# Minibinder design against a Bacillaceae core-binding domain

A phenylalanine near the C-terminus of the target was the landmark of this site, with side chains from two binder helices gathered around its ring. The target was a core-binding (CB) domain-containing protein from Bacillaceae, and the design was a 92-residue minibinder. No experiments were used: all structures and binding effects are computational predictions.

Target sequence: MCNEMQIVNFEKHLVKNGYSNLVIGQYIRKAKEFLKYKDTYSVQWTDYEELKQVISKYLKNTPLSAQKSTIQAALHAYYSQVLFYV

Starting binder sequence: MSFIEPFAKKVAEALKAGDLRRARFYVQLYVQYKRGHVFHEMGSTGPAAQRAAARVANEALRRSTRILKEKFGVSDKNLKLFRRWFREAMAQ

Backbone model:
Amino acid sequence: MCNEMQIVNFEKHLVKNGYSNLVIGQYIRKAKEFLKYKDTYSVQWTDYEELKQVISKYLKNTPLSAQKSTIQAALHAYYSQVLFYV
Amino acid sequence: MSFIEPFAKKVAEALKAGDLRRARFYVQLYVQYKRGHVFHEMGSTGPAAQRAAARVANEALRRSTRILKEKFGVSDKNLKLFRRWFREAMAQ
Repeated sequence: MCNEMQIVNFEKHLVKNGYSNLVIGQYIRKAKEFLKYKDTYSVQWTDYEELKQVISKYLKNTPLSAQKSTIQAALHAYYSQVLFYV
Repeated sequence: MSFIEPFAKKVAEALKAGDLRRARFYVQLYVQYKRGHVFHEMGSTGPAAQRAAARVANEALRRSTRILKEKFGVSDKNLKLFRRWFREAMAQ
């Protein structure tokens, strides 16, 4: 499944779960930015430390500390959608 | 509660397959997702936000344990492992 379809599914699931339009917009933007930075990988995580390290590496390239918590929240939500809705 | 049933289903599937490492991974991911959302909504990781995140995570633990037991028939042994992993993830 391509990244664009996963983003569409992510948005759909956030809407169905009653997230506010503000949160949906923020999470979608941060997920899209991350996916543009990182070319398509097959995500087969069996160890949370691997995901944590990938997120941490991405955050090193993020200049504004205020955005880091939003990025972490968005990516955890995105990967929760990807891995739990199979 | 967002994503809770799909989450519980994936945990149950991993436990049934004997894949404890994957089940624990799903727990760690979900807990950090729930905590992160609270911290984002409150714009803080201070004491009040930590208490709010703990309340949300404890409710998620209670509800997911109930789903695992009642809907997916997860054994008492595996429920004890699940609850331990969930609480460990909350401490991070």

The binder's first helix lay against target Phe84 and Tyr85. Its second ran from target Trp45 and Tyr48, past His76 and Ser80, to Tyr27 and Thr70. Each round altered the current lead, meaning the best design so far, which was initially the starting binder.

## 1. Arg22Asp + Glu41Lys

Binder Arg22 only grazed target Gln44, Trp45 and Thr46, and binder Glu41 brushed target Val23. When Arg22Asp + Glu41Lys went into the binder, predicted affinity fell, and the pair was dropped. Neither new side chain held a steady contact, and the binder's N-terminal end lost touch with target Asn17 and Tyr85. These peripheral changes offered no clear explanation.

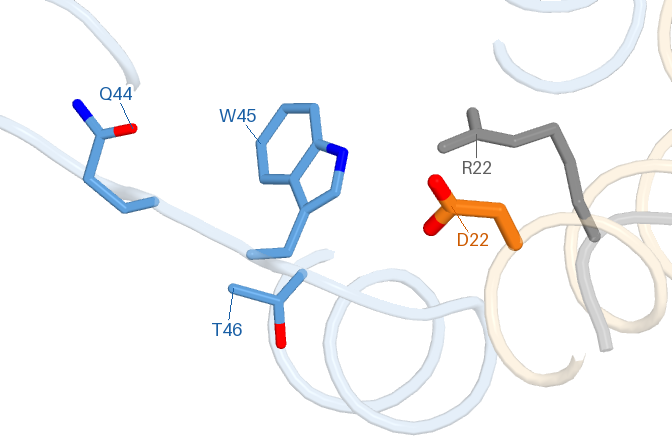
Arg22Asp near target Gln44, Trp45 and Thr46, with the old side chain gray, the new one orange and target residues blue. Only one of the repeated predictions is pictured each time, with dashes for its possible hydrogen bonds; a bond that most other predictions lack is treated as absent in the text.

## 2. Phe25Tyr + Glu41Leu

Binder Phe25 nestled among target Trp45, Thr46, Asp47, Tyr48, Leu51 and Leu83, while binder Glu41 lay at the rim. With Phe25Tyr + Glu41Leu introduced, the modeled complex was weaker, so the lead stood. The binder shifted, leaving Tyr25 against target Tyr48 and Lys52 and Leu41 skimming target Asn17 and Gly18. The added hydroxyl may have fitted poorly beside the leucines.

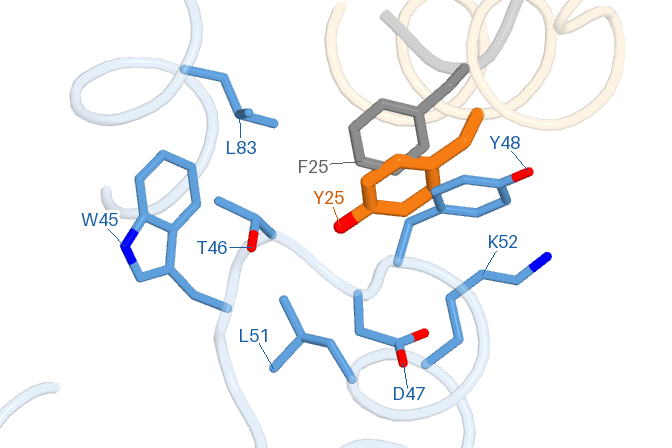
Phe25Tyr with target Trp45, Tyr48, Leu51, Lys52 and Leu83.

## 3. Phe7Tyr + Lys10Arg

Binder Phe7 and Lys10, in the first helix, both rested on target Phe84. Phe7Tyr + Lys10Arg was modeled and appeared to leave binding about the same, so it was not adopted. Both replacements kept the Phe84 contact, as suited such conservative changes. Arg10 added a hydrogen bond to the backbone of target Val86, without evident net benefit.

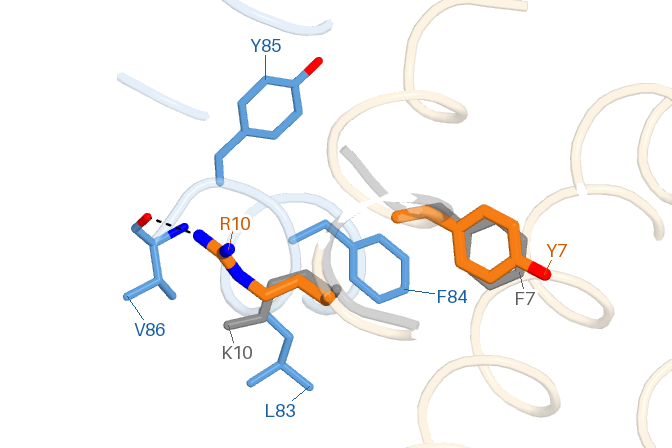
Phe7Tyr and Lys10Arg beside target Leu83, Phe84, Tyr85 and Val86.

## 4. Arg21Lys + Leu29Ile

Binder Arg21 formed a salt bridge with target Asp47, and binder Leu29 lay against target His76, Tyr79 and Phe84. Putting in Arg21Lys + Leu29Ile lowered predicted affinity, and neither was kept. Lys21 touched Asp47 without the salt bridge. Ile29 gained neighbors, including target Tyr48 and Leu51, but left His76. The missing bridge or isoleucine's branching close to the helix backbone could have been responsible.

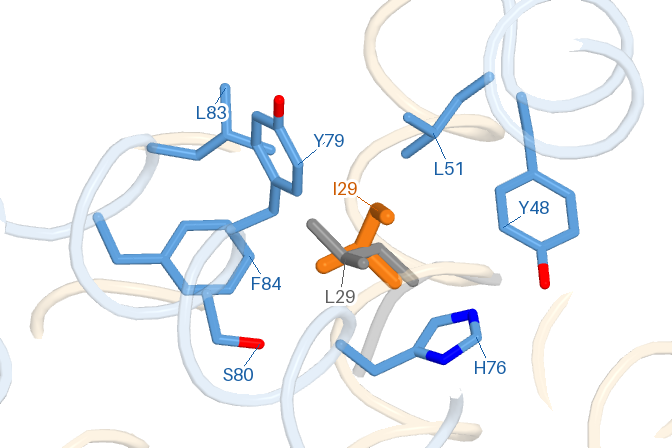
Leu29Ile among target Tyr48, Leu51, His76, Tyr79, Leu83 and Phe84.

## 5. Tyr33Phe + Glu41Pro

Binder Tyr33 hydrogen-bonded to target Tyr19 and leaned on target His76, Ala77 and Ser80; binder Glu41 made only its glancing contact. Once Tyr33Phe + Glu41Pro was introduced, the predicted complex was far weaker, and the design was discarded. No reliable binding arrangement emerged. Phenylalanine lacked the bonding hydroxyl and proline could have distorted the second helix, so either was a plausible cause.

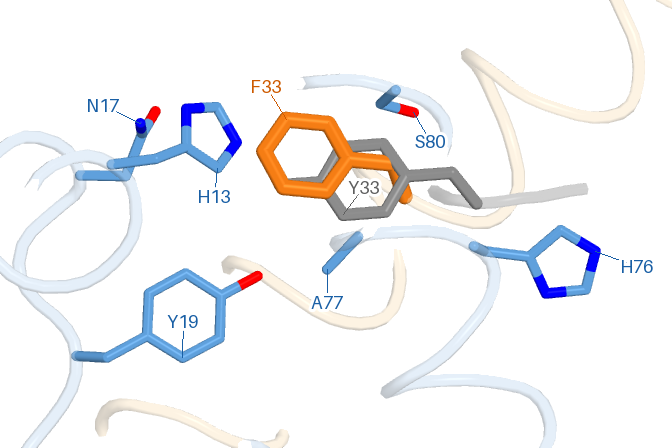
Tyr33Phe with target His13, Tyr19, His76, Ala77 and Ser80.

## 6. Arg22Leu + His37Lys

Binder Arg22 was marginal to the interface, whereas binder His37 touched target Tyr19 and hydrogen-bonded to target Tyr27. In the model, Arg22Leu + His37Lys appeared to impair binding, and the lead was retained. Leu22 found no lasting partner, and Lys37 kept only Tyr19. Binder His40 took over the Tyr27 bond but released target Gln26. A flexible lysine may have supported this polar cluster less well.

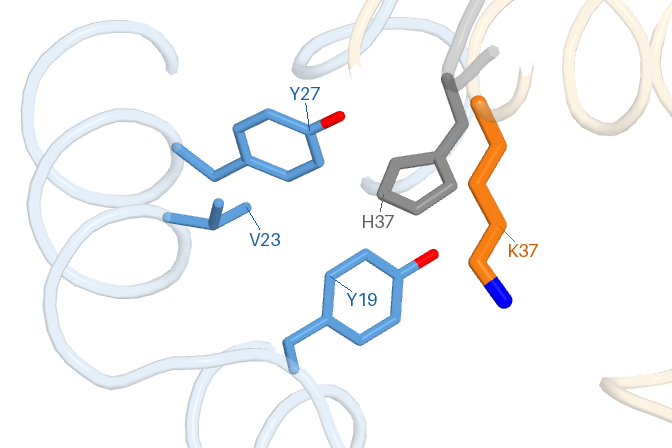
His37Lys next to target Tyr19, Val23 and Tyr27.

## 7. Gln28Lys + Gln32Asn

Binder Gln28 and Gln32, a helical turn apart, both met target Tyr48, and Gln32 also reached target His76. With Gln28Lys + Gln32Asn in the binder, computed affinity fell sharply, and the pair was rejected. Lys28 stayed on Tyr48, while the shorter Asn32 kept only His76. Such modest contact changes did not account for the size of the drop.

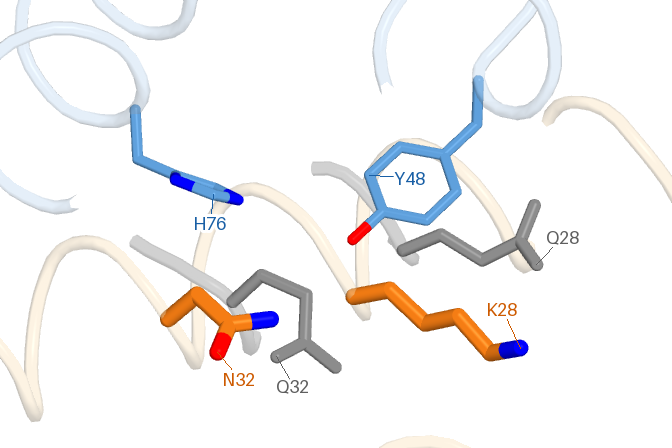
Gln28Lys and Gln32Asn beside target Tyr48 and His76.

## 8. Tyr33Glu + His40Glu

Binder Tyr33 bonded to target Tyr19. Binder His40 hydrogen-bonded to target Gln26 and Thr70 and touched target Tyr27 and Ala73. When Tyr33Glu + His40Glu was introduced, the modeled complex was tighter, and this design became the current lead.

Glu33 hydrogen-bonded to target His13, Tyr19 and Ser80. Glu40 gave up Gln26 but kept the other contacts and added target Val23. Binder Glu41 now bonded to the side chain and backbone of target Ser20, although binder His37 lost its bond to Tyr27. Carboxylates probably suited this stretch of hydrogen-bond donors, but the two substitutions' contributions could not be separated.

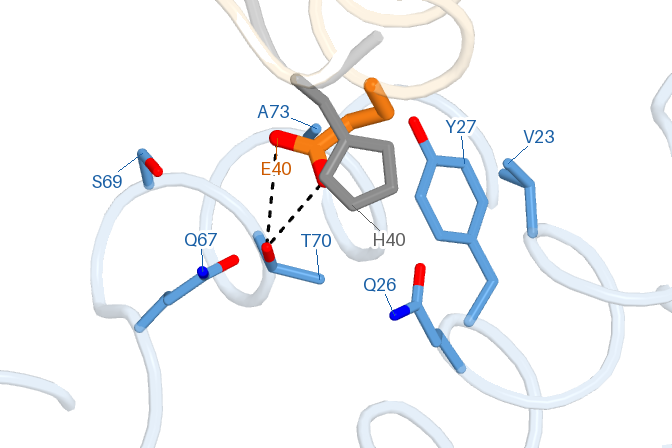
His40Glu among target Val23, Gln26, Tyr27, Thr70 and Ala73.

## 9. Phe25Lys + Glu40Asp

Binder Phe25 occupied the patch around target Tyr48 and Leu51, and binder Glu40 bonded to target Thr70. Modeling Phe25Lys + Glu40Asp suggested severely impaired binding, so the lead stayed. The binder could not be placed with confidence. Lysine brought charge into largely nonpolar surroundings, and aspartate may have been too short to reach Thr70.

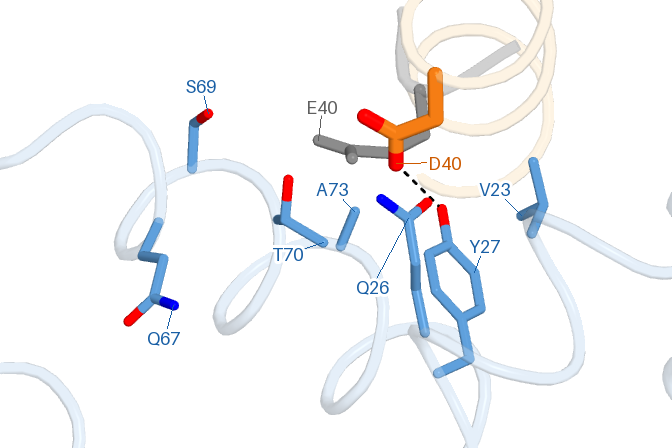
Glu40Asp with target Val23, Tyr27, Thr70 and Ala73.

## 10. Leu29Trp + Glu41Lys

In the current lead, binder Leu29 sat against target His76, Tyr79, Ser80 and Leu83, and binder Glu41 bonded to target Ser20. Adding Leu29Trp + Glu41Lys cut predicted affinity steeply, and both were abandoned. The modeled placement was too uncertain for contacts to be read. Tryptophan may have overfilled its space, and lysine could not accept hydrogen bonds as glutamate had.

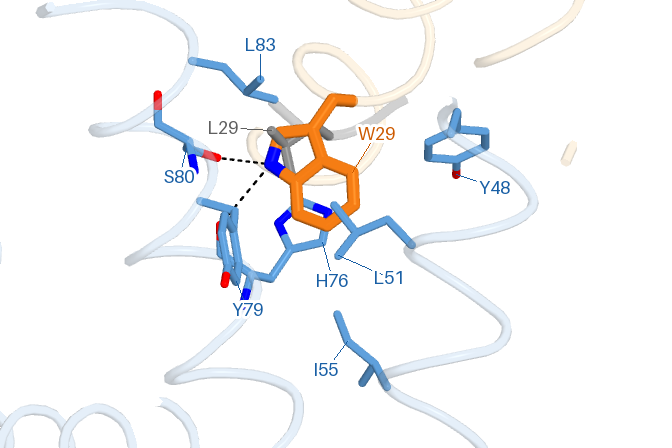
Leu29Trp among target Leu51, His76, Tyr79, Ser80 and Leu83.

## 11. Glu33Asp + Glu40Arg

Binder Glu33 linked target His13, Tyr19 and Ser80, while binder Glu40 lay along target Val23, Tyr27, Thr70 and Ala73. With Glu33Asp + Glu40Arg, the computed complex was much weaker and was set aside. Asp33 retained only the Ser80 hydrogen bond. Arg40 bonded to target Gln26 and Thr70 but lost the surrounding packing, and binder Glu41 let go of target Ser20. The polar network had apparently loosened at both ends.

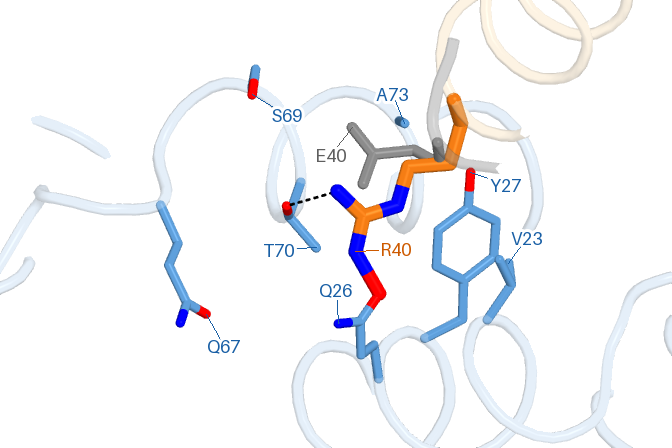
Glu40Arg near target Val23, Gln26, Tyr27, Thr70 and Ala73.

## 12. Leu29Tyr + Tyr30Val

Binder Leu29 faced target His76, Tyr79, Ser80 and Leu83, and binder Tyr30 touched target Phe84. The modeled change, Leu29Tyr + Tyr30Val, appeared to impair binding and was not carried forward. Both positions kept their partners, with residue 29 making a backbone hydrogen bond to Ser80, and binder Arg21 paired with target Glu49. However, binder Phe25 lost target Trp45, Thr46 and Asp47, perhaps displaced by the larger ring a turn away.

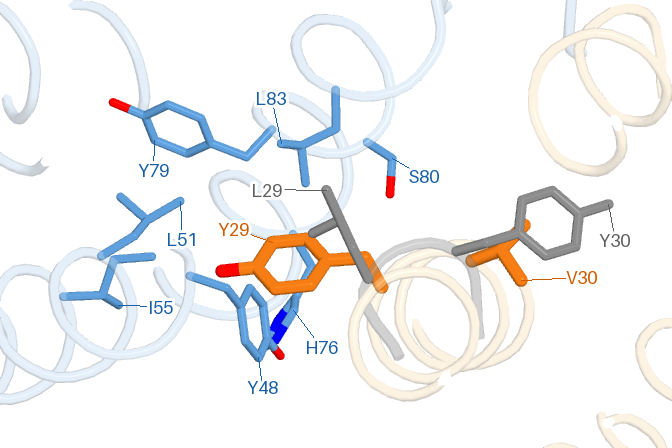
Leu29Tyr and Tyr30Val with target His76, Tyr79, Ser80 and Leu83.

## 13. Phe25Tyr + Glu33Tyr

Binder Phe25 reached target Leu51 within its patch, and binder Glu33 bonded to target His13, Tyr19 and Ser80. When Phe25Tyr + Glu33Tyr was put in, predicted affinity dropped greatly, leaving the lead unchanged. Tyr25 stayed in the patch but lost Leu51, as in round 2. The restored Tyr33 hydrogen-bonded to Tyr19 alone, its hydroxyl seemingly a poor stand-in for the carboxylate. Either loss could have mattered.

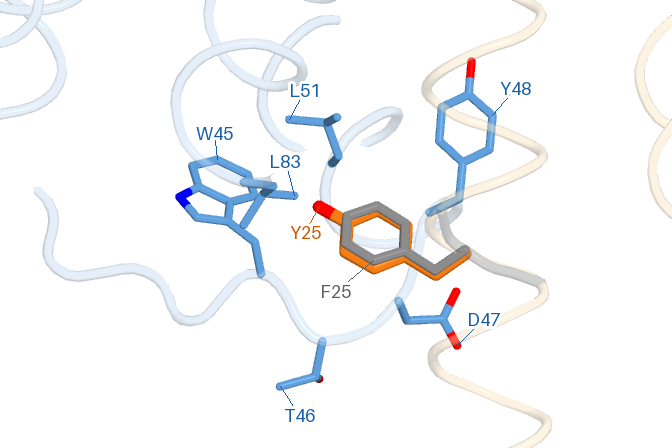
Phe25Tyr among target Trp45, Asp47, Tyr48, Leu51 and Leu83.

## 14. Gln28Arg + Glu33Asp

Binder Gln28 rested on target Tyr48, and binder Glu33 held its polar network. After Gln28Arg + Glu33Asp was introduced, the predicted complex was essentially no different, and the lead was kept. Arg28 came close to the like charge of target Lys52, Asp33 bonded only to target Tyr19, and binder Phe25 lost some contacts. Why these changes cost so little was unclear. The tolerance of Asp33 here hinted that Arg40 had been the greater problem in round 11.

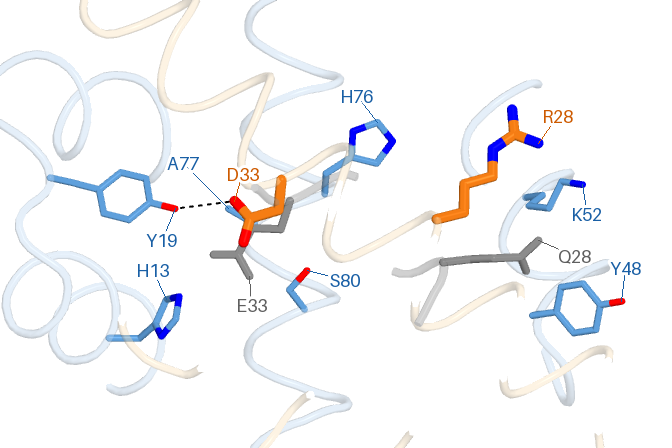
Gln28Arg and Glu33Asp with target His13, Tyr19, Tyr48, Lys52 and Ser80.

## 15. Gln28Glu + Glu33Tyr

Again, binder Gln28 started on target Tyr48, and binder Glu33 between target His13, Tyr19 and Ser80. Gln28Glu + Glu33Tyr appeared in the model to impair binding heavily, and it was dropped. Glu28 formed a salt bridge with target Lys52, but Tyr33 hydrogen-bonded only to His13. Together with round 13, this suggested that an acid suited position 33 better than tyrosine in this lead.

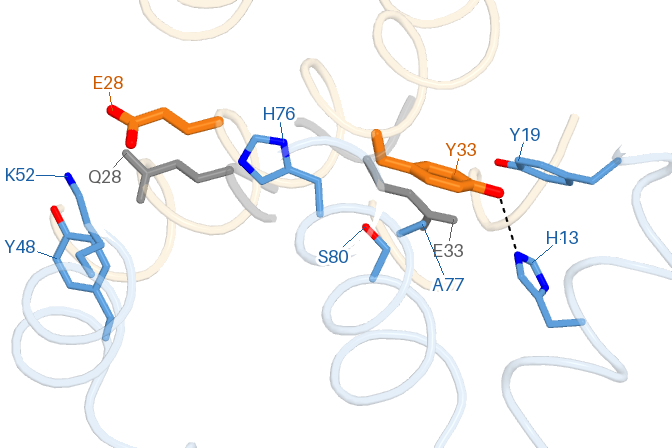
Gln28Glu and Glu33Tyr with target His13, Tyr19, Tyr48, Lys52 and Ser80.

## 16. Lys10Arg + Glu41Phe

Binder Lys10 lay on target Phe84, and binder Glu41 engaged target Ser20 and Val23. With Lys10Arg + Glu41Phe in place, computed affinity fell a long way, and neither was retained. Arg10 kept Phe84 and bonded to the backbone of target Leu83, while Phe41 made no stable contact. Since Arg10 had been tolerated in round 3, losing the Ser20 bonds was the likelier cause.

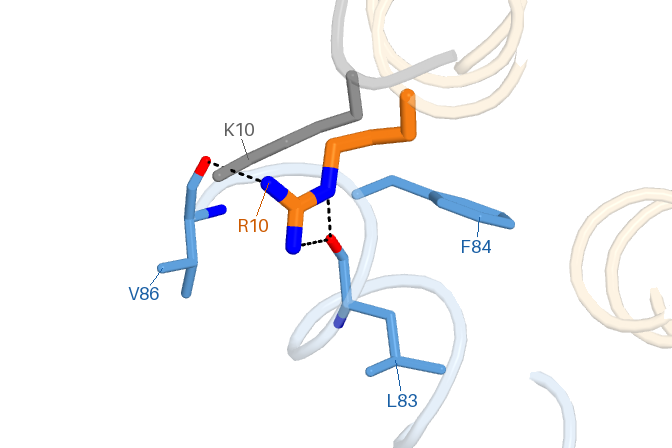
Lys10Arg beside target Leu83, Phe84 and Val86.

## 17. Pro6Ser + Lys10Trp

In the current lead, binder Pro6 only brushed target Phe84, and binder Lys10 rested against it. When Pro6Ser + Lys10Trp was introduced, the predicted complex was tighter, and this design took the lead.

Ser6 hydrogen-bonded to the backbone of Phe84. Trp10 lay against that residue and bonded to the backbone of target Leu83. Binder Phe3 traded target Asn17 and Tyr85 for Gln81. Serine offered a hydrogen-bond donor that proline lacked, and tryptophan combined a donor with a broad aromatic face. Both plausibly helped, but neither was tested alone.

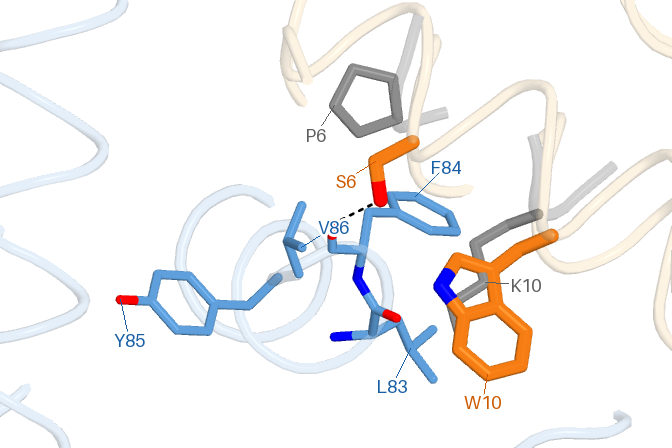
Pro6Ser and Lys10Trp around target Leu83, Phe84, Tyr85 and Val86.

## The resulting design

The best design carried Pro6Ser + Lys10Trp + Tyr33Glu + His40Glu. Its interface was modeled with confidence, and its predicted binding was far better than the starting binder's.

Final binder sequence: MSFIESFAKWVAEALKAGDLRRARFYVQLYVQEKRGHVFEEMGSTGPAAQRAAARVANEALRRSTRILKEKFGVSDKNLKLFRRWFREAMAQ

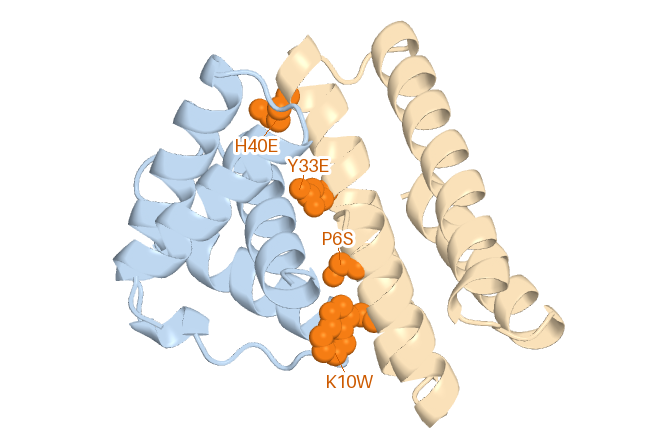
The final complex, with the target pale blue, the binder pale orange and side chains that differ from the start as orange spheres.

## What the target wants from a binder

Because substitutions were always paired, preferences at single positions remained inferences. Around target Leu83 and Phe84, the predictions favored aromatic packing from binder Phe3, Phe7, Trp10, Tyr26 and Tyr30, with Ser6 and Trp10 bonding to the target backbone.

Toward target Tyr48, Leu51 and Tyr79, they favored nonpolar side chains of the original shape: phenylalanine at binder position 25 and leucine at 29. Designs with tyrosine or lysine at 25, or isoleucine, tyrosine or tryptophan at 29, all had weaker predicted binding. Nothing tried improved on binder Gln28, Gln32 or His37.

Along the polar stretch, the predictions favored acids: binder Glu33 facing target His13, Tyr19 and Ser80, Glu40 at target Thr70, and Glu41 at target Ser20. Aspartate was tolerated at 33 in one pairing. The changes to avoid were a return to an aromatic ring at 33, aspartate or arginine at 40, and positive or nonpolar side chains at 41. A new salt bridge at the rim was not enough to improve predicted binding when these central contacts were disturbed.